This post follows one computational attempt to improve a 78-residue minibinder against a cadherin repeat domain-containing protein from Gammaproteobacteria.

Target sequence: NVNDSDTVFTQERETFEYAEGTKAGVTLGKVTATDADGENISYSIAKEHNVYAADDVNKARPFYQVDASGNVSLTEAGAAAFTNDYETVANQHTITVTATGTDGSGADTTDTIEVTLKET
Starting binder: SNNVANETKEQRARRKARMAVSAPIVQPFNTMMVAVEQRIAIAEKQGDSEGAKKLEHFLEMLLKLLEAIDDAIDELFQ

Binding effects and structures here were all calculated, and nothing was measured in the lab. Each variant was compared with the baseline, the best design so far.

The binder meets the target through its N-terminal loop and two helices. The loop runs beside the target's Thr10, Gln11 and Glu12. Early helix 1 faces an acidic patch (the target's Asp6, Asp108, Asp111 and Glu114), where binder Arg12, Arg15 and Lys16 form salt bridges. Further along, helix 1 crosses the target's Val51, Ala53, Phe63 and His93, while helix 2 lies near the target's Thr88, Val89 and Gln92.

The first variant combined Arg15→Leu, Lys16→Ala, Val26→Ala and Met33→Arg, all on helix 1. Together they were predicted to be severely damaging, so the baseline stood. Arg15 had paired with the target's Asp111 and lain against Glu12; Lys16 had bridged to Asp108. Leu and Ala carry no charge to replace those pairings, a likely part of the problem. Val26 and Met33 had made only slight contacts. The variant's computed pose was too uncertain to read new contacts from.

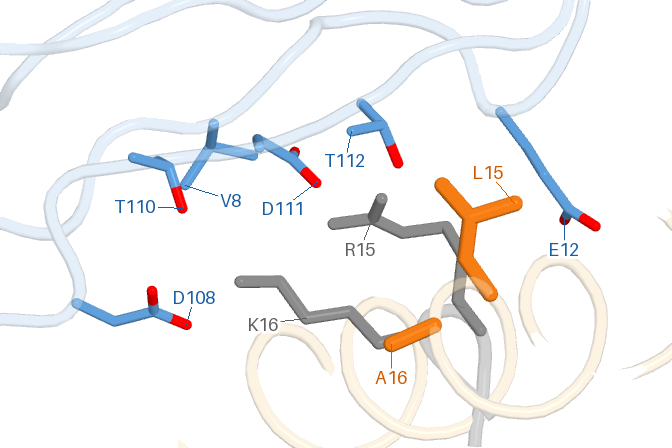
Close-up of Arg15→Leu and Lys16→Ala near the target's Glu12, Asp108 and Asp111, laid onto the earlier design's pose, with old side chains gray, new ones orange and target residues blue. Dashes in these pictures mark polar contacts in a single prediction; the text goes by what most predictions agree on, which may be fewer bonds.

Next came Asn3→Ser in the loop, Asn30→Asp on helix 1, and Leu59→Phe and Leu63→Ile on helix 2. Predicted affinity fell sharply, and the variant was dropped. Asn30 had touched the target's Val51 and His93 and hydrogen-bonded to the backbone of Thr94; Asp30 kept the last two contacts but lost Val51. Phe59 still met Val89, and Ile63 still met Gln92. The loop's backbone hydrogen bonds to Thr10 and Glu12 disappeared, but the contacts don't show which mutation was to blame.

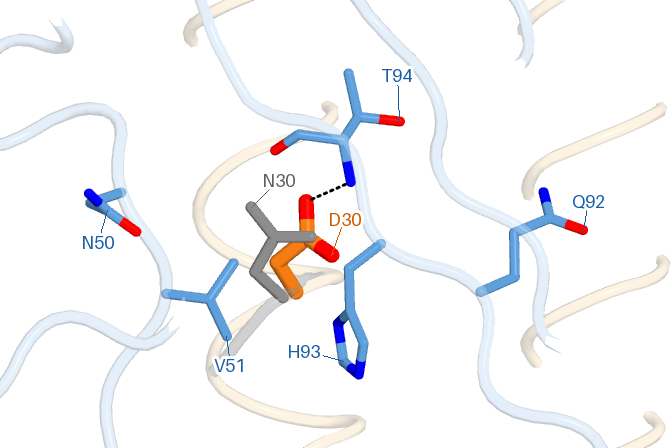
Close-up of Asn30→Asp beside the target's Val51, His93 and Thr94.

The third variant carried Arg15→Tyr on helix 1 with Leu59→Pro, Glu60→Thr and Leu63→Tyr on helix 2. The calculation disfavored it strongly, and the baseline was kept. Tyr15 is large but cannot replace Arg15's positive charge opposite Asp111. Pro59 may have been a separate burden, since proline usually disrupts a helix. With no reliable pose, the two effects can't be separated.

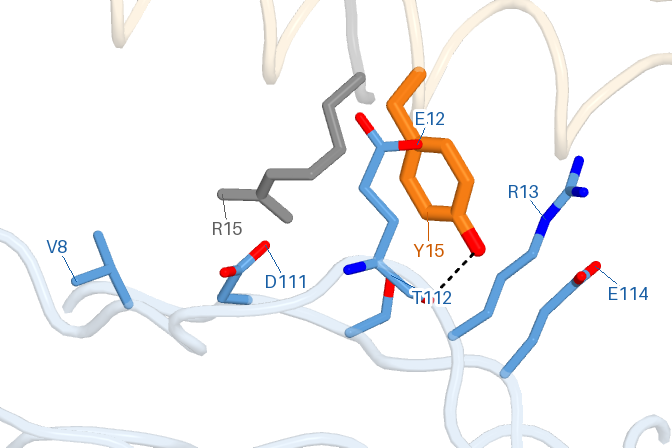
Close-up of Arg15→Tyr near the target's Glu12 and Asp111.

Arg18→Leu, on helix 1, was then paired with Glu60→Ser on helix 2. The pair was computed to be unfavorable and went no further. Arg18 sits close to the target's Arg13, so removing its charge might look helpful, yet Leu18 found no lasting contact. Acidic Glu12 and Glu114 are also nearby, and a positive charge may be worth more to them than it costs beside Arg13. Ser60, like Glu60, only brushed Val89.

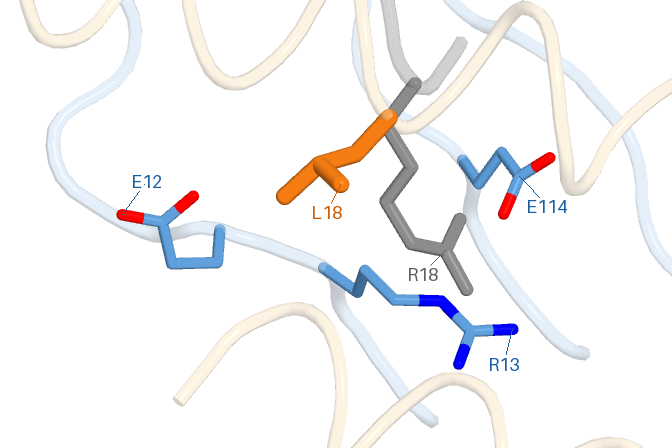
Close-up of Arg18→Leu near the target's Glu12, Arg13 and Glu114.

Arg12→Ile and Arg18→Leu on helix 1 were next joined by Glu56→Ala and Asp70→Arg on helix 2. This set was predicted to be damaging, and the baseline stayed. Arg12 had bridged to the target's Asp6, Asp108 and Asp111; Ile12 kept only greasy contact with Asp6 and Val8, a poor exchange on an acidic patch. Arg70 gained a salt bridge to Glu114 but gave up Asp70's pairing with Arg13. Ala56 lost a hydrogen bond to Thr88.

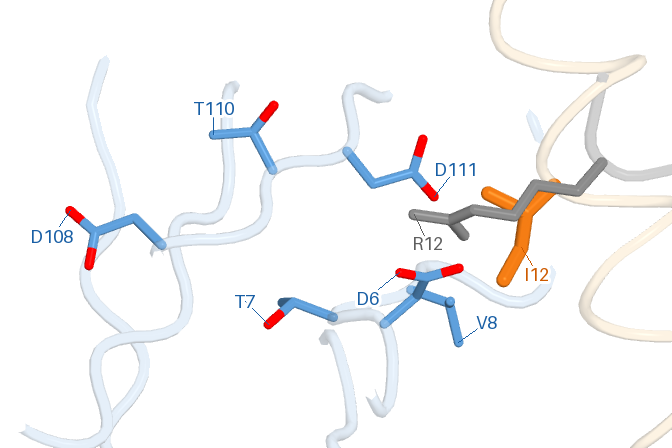
Close-up of Arg12→Ile beside the target's Asp6, Asp108 and Asp111.

Leu59→Asn, on helix 2, was tested alone. It was predicted to be tolerated, with affinity about level, and it was not carried forward. Leu59 had rested on the target's Val89, whereas Asn59 held no steady contact. That one greasy contact therefore seems to contribute little by itself.

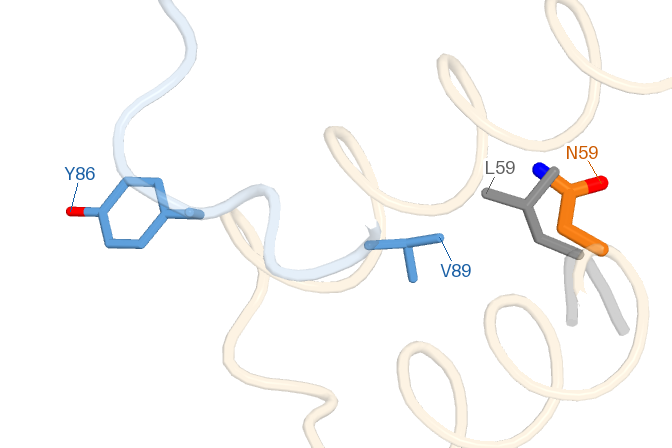
Close-up of Leu59→Asn near the target's Tyr86 and Val89.

Four mutations to basic residues followed: Asn2→Arg in the loop, and Ser22→Arg, Glu37→Lys and Glu44→Lys on helix 1. By calculation the combination was neutral, and the baseline remained. New salt bridges formed from Arg2 to the target's Glu12, Arg22 to Glu114 and Lys44 to Asp85. Lys37, however, swapped Glu37's contacts with Asn91 and His93 for ones at Thr88 and Val89, and Asp70 lost its salt bridge to Arg13. Gains and losses may have cancelled out.

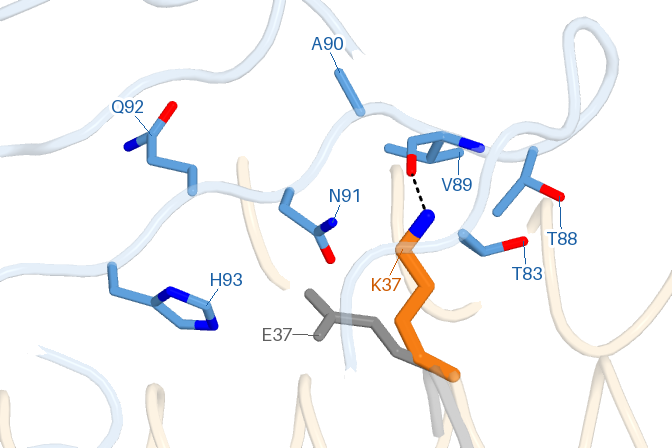
Close-up of Glu37→Lys near the target's Thr88, Val89, Asn91 and His93.

Asn2→Val in the loop and Glu37→Leu on helix 1 were tried as a pair. Predicted affinity dropped, and neither was kept. Val2 preserved the backbone hydrogen bond to the target's Glu12 but not the side chain's own. Leu37 still touched Asn91 but could no longer hydrogen-bond to His93. Both changes removed polar groups from polar surroundings, which may explain the drop.

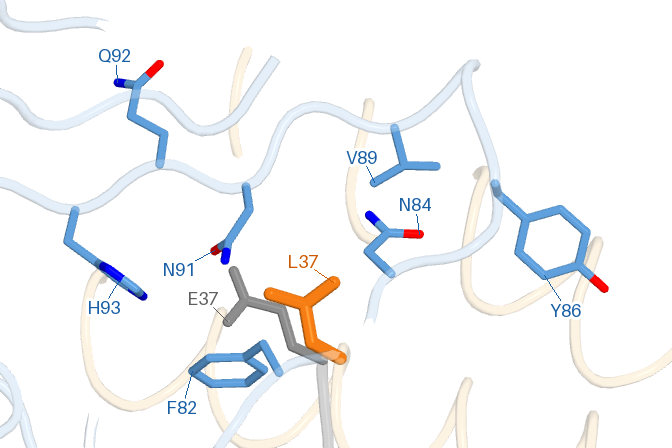
Close-up of Glu37→Leu near the target's Asn91 and His93.

Lys16→Gln and Ser22→Asn, both on helix 1, came next. The calculation put them level with the baseline, which was retained. Gln16 lost Lys16's salt bridge to the target's Asp108 and only grazed Thr110 and Asp111, while Asn22 kept the hydrogen bond to Glu114. Neighboring Arg12 and Arg15 may leave Lys16's charge partly redundant.

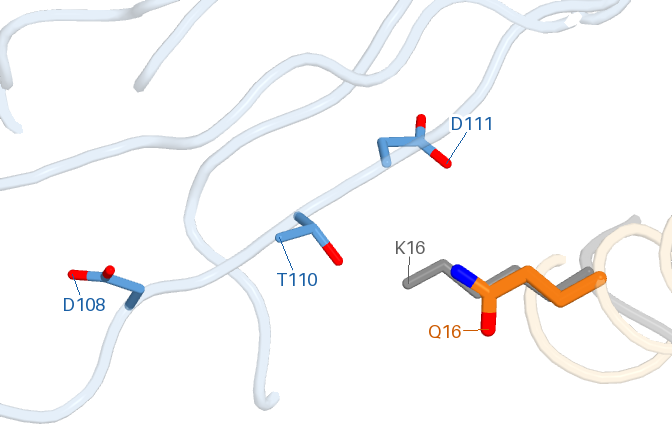
Close-up of Lys16→Gln near the target's Asp108, Thr110 and Asp111.

On helix 2, Leu63→Lys was made alone. It was predicted to be advantageous and became the new baseline. Leu63 had lain against the target's Gln92. Lys63 kept that contact and added a hydrogen bond to the backbone of Ala90, so a long side chain with a polar end seems to suit this spot. Glu37 also gained contacts with Gln92 and His93, though Ser22 lost its hydrogen bond to Glu114.

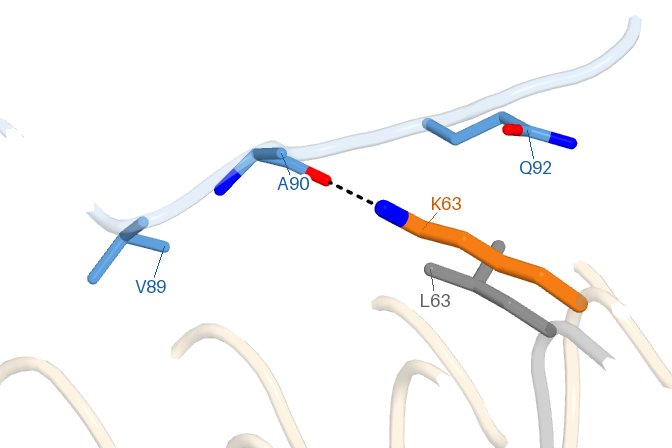
Close-up of Leu63→Lys near the target's Ala90 and Gln92.

From this baseline, Arg18→Thr, Asn30→Asp and Ile40→Tyr on helix 1 were combined with Glu56→Asp on helix 2. The set was computed to be highly unfavorable and was discarded. Thr18 removed a positive charge, and Asp30 replaced an Asn that was hydrogen-bonded to the backbone of the target's Thr94. Ile40 had touched Val89. No dependable pose emerged, so the failure can't be pinned on any one change.

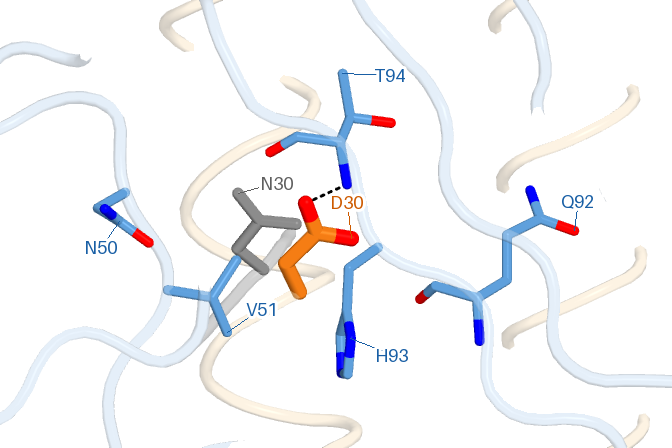
Close-up of Asn30→Asp near the target's Val51, His93 and Thr94 in the updated design.

A smaller set paired Arg18→Gln on helix 1 with Glu56→Asp on helix 2. Again predicted affinity fell a long way, and the baseline held. Gln18 stayed near the target's Arg13 without a charge. Asp56, one carbon shorter than Glu56, lost its light contact with Thr88 and Val89. Salt bridges from Arg12 to Asp111 and Lys16 to Asp108 also vanished, but these contacts seem too modest to account fully for so large a fall.

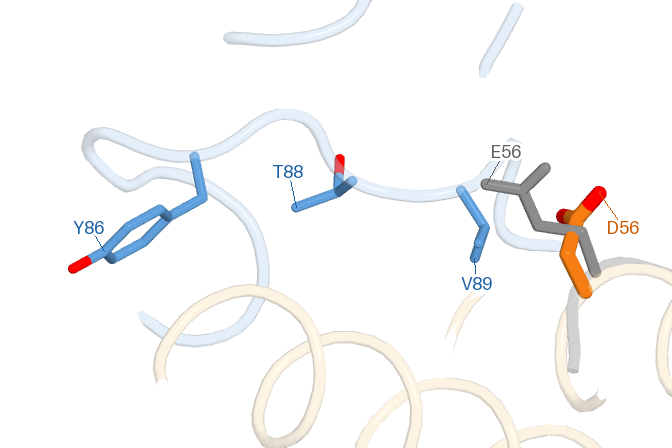
Close-up of Glu56→Asp near the target's Thr88 and Val89.

Arg15→His, Asn30→Tyr and Glu44→Asn on helix 1 were then grouped with Glu60→Leu on helix 2. The group was strongly disfavored by the calculation and left behind. His15 is shorter than Arg15 and usually mostly uncharged at neutral pH, making it a weak substitute opposite the target's Asp111. Tyr30 is much bulkier than the Asn that had reached Thr94. The pose was again too unsure to assign blame.

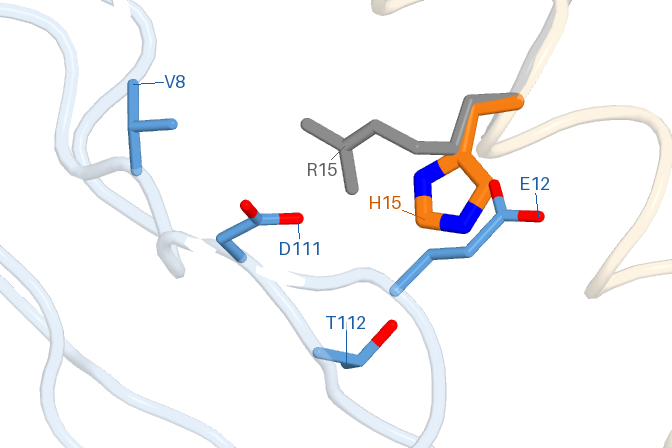
Close-up of Arg15→His near the target's Glu12 and Asp111, laid onto the earlier design's pose.

Two loop mutations, Asn2→Arg and Val4→Leu, were made together. They were computed to be favorable and formed the next baseline. Arg2 gained a salt bridge to the target's Glu12, along with a backbone hydrogen bond to it. Leu4 kept its backbone hydrogen bond to Thr10 and spread from there onto Val8, Gln11 and Glu12. Opposite charge and a larger greasy side chain both plausibly helped, though their shares can't be separated.

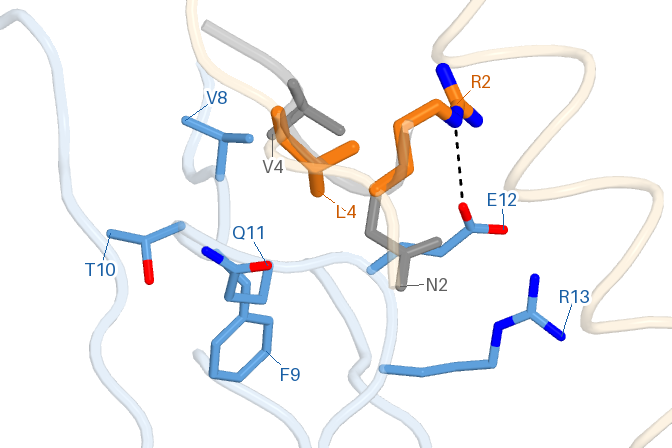
Close-up of Asn2→Arg and Val4→Leu near the target's Val8, Thr10, Gln11 and Glu12.

Ala41→Gln, on helix 1, was tested alone. Predicted affinity barely moved, so the baseline was unchanged. Ala41 had made no steady contact, while Gln41 reached Phe82 and Asn84 and hydrogen-bonded to the backbone of the target's Ala81, Thr83 and Asn84. Why so many new contacts brought no gain is not clear from the structure; the cost of holding a flexible side chain in place is one possibility.

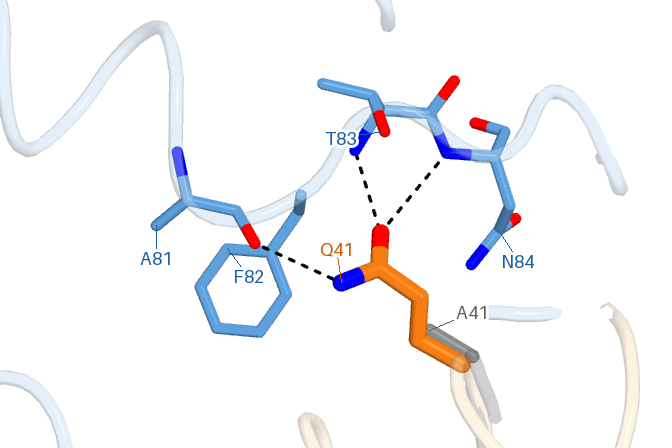
Close-up of Ala41→Gln near the target's Ala81, Phe82, Thr83 and Asn84.

Finally, Ala41→Gln returned with Ser22→His, Glu37→Met and Gln38→Glu, all on helix 1. The group was favored by the calculation and was carried forward. His22 both touched and hydrogen-bonded to the target's Glu114. Met37 gave up Glu37's hydrogen bonds but lay across Phe82, Val89 and Asn91, where a flexible, greasy side chain seems to fit. Glu38 kept its hydrogen bond to the backbone of Ala54, and Gln41 touched Phe82. The gain belongs to the group, not to any one mutation.

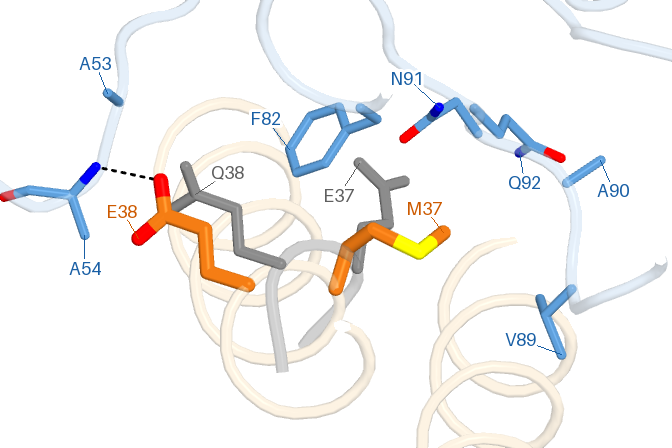
Close-up of Glu37→Met and Gln38→Glu near the target's Ala54, Phe82, Val89 and Asn91.

That last variant was the best overall, with predicted affinity far above the starting design's.

Final binder: SRNLANETKEQRARRKARMAVHAPIVQPFNTMMVAVMERIQIAEKQGDSEGAKKLEHFLEMLKKLLEAIDDAIDELFQ

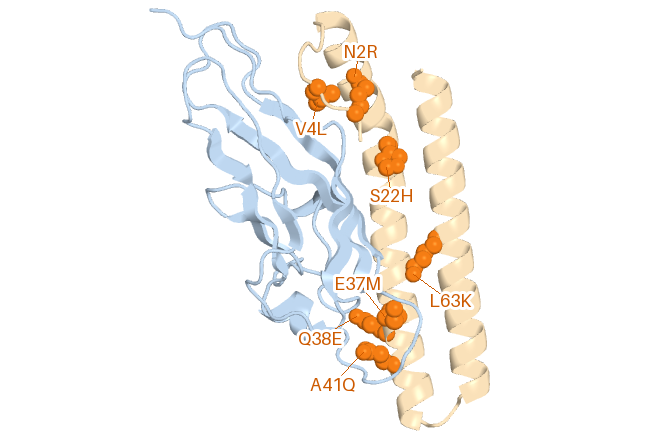
The whole final complex, with the target in pale blue, the binder in pale orange and the side chains that differ from the start as orange spheres.

What does this target want from a binder? The predictions favor positive charge facing its acidic patch. Arg12 and Arg15 pair with Asp6, Asp108 and Asp111, and every set that replaced either one scored worse, though always alongside other mutations. Arg18 follows the same pattern: Leu, Thr and Gln all appeared in losing sets, despite Arg13 nearby. Lys16 is more negotiable, since Gln was tolerated there.

In the loop, Arg at position 2 suits Glu12, and Leu at position 4 covers Thr10 and its neighbors; the two were favored as a pair. On helix 1, Asn30 is best left alone, as sets containing Asp or Tyr there fell sharply. Position 37 accepted Met in a winning set, while Leu sat in a losing one, so greasiness alone is no guide. On helix 2, Lys63 has the clearest support because it was tested alone: it reaches the backbone of Ala90 while still touching Gln92. Position 59 tolerates Asn, but Pro is a poor bet inside a helix. Glu56 looks worth keeping, with the caution that its replacements never appeared alone.

Above all, the predictions advise against trading charge for grease beside the acidic patch, and against judging a mutation by its number of new contacts: Gln41 made several, yet on its own brought no predicted gain.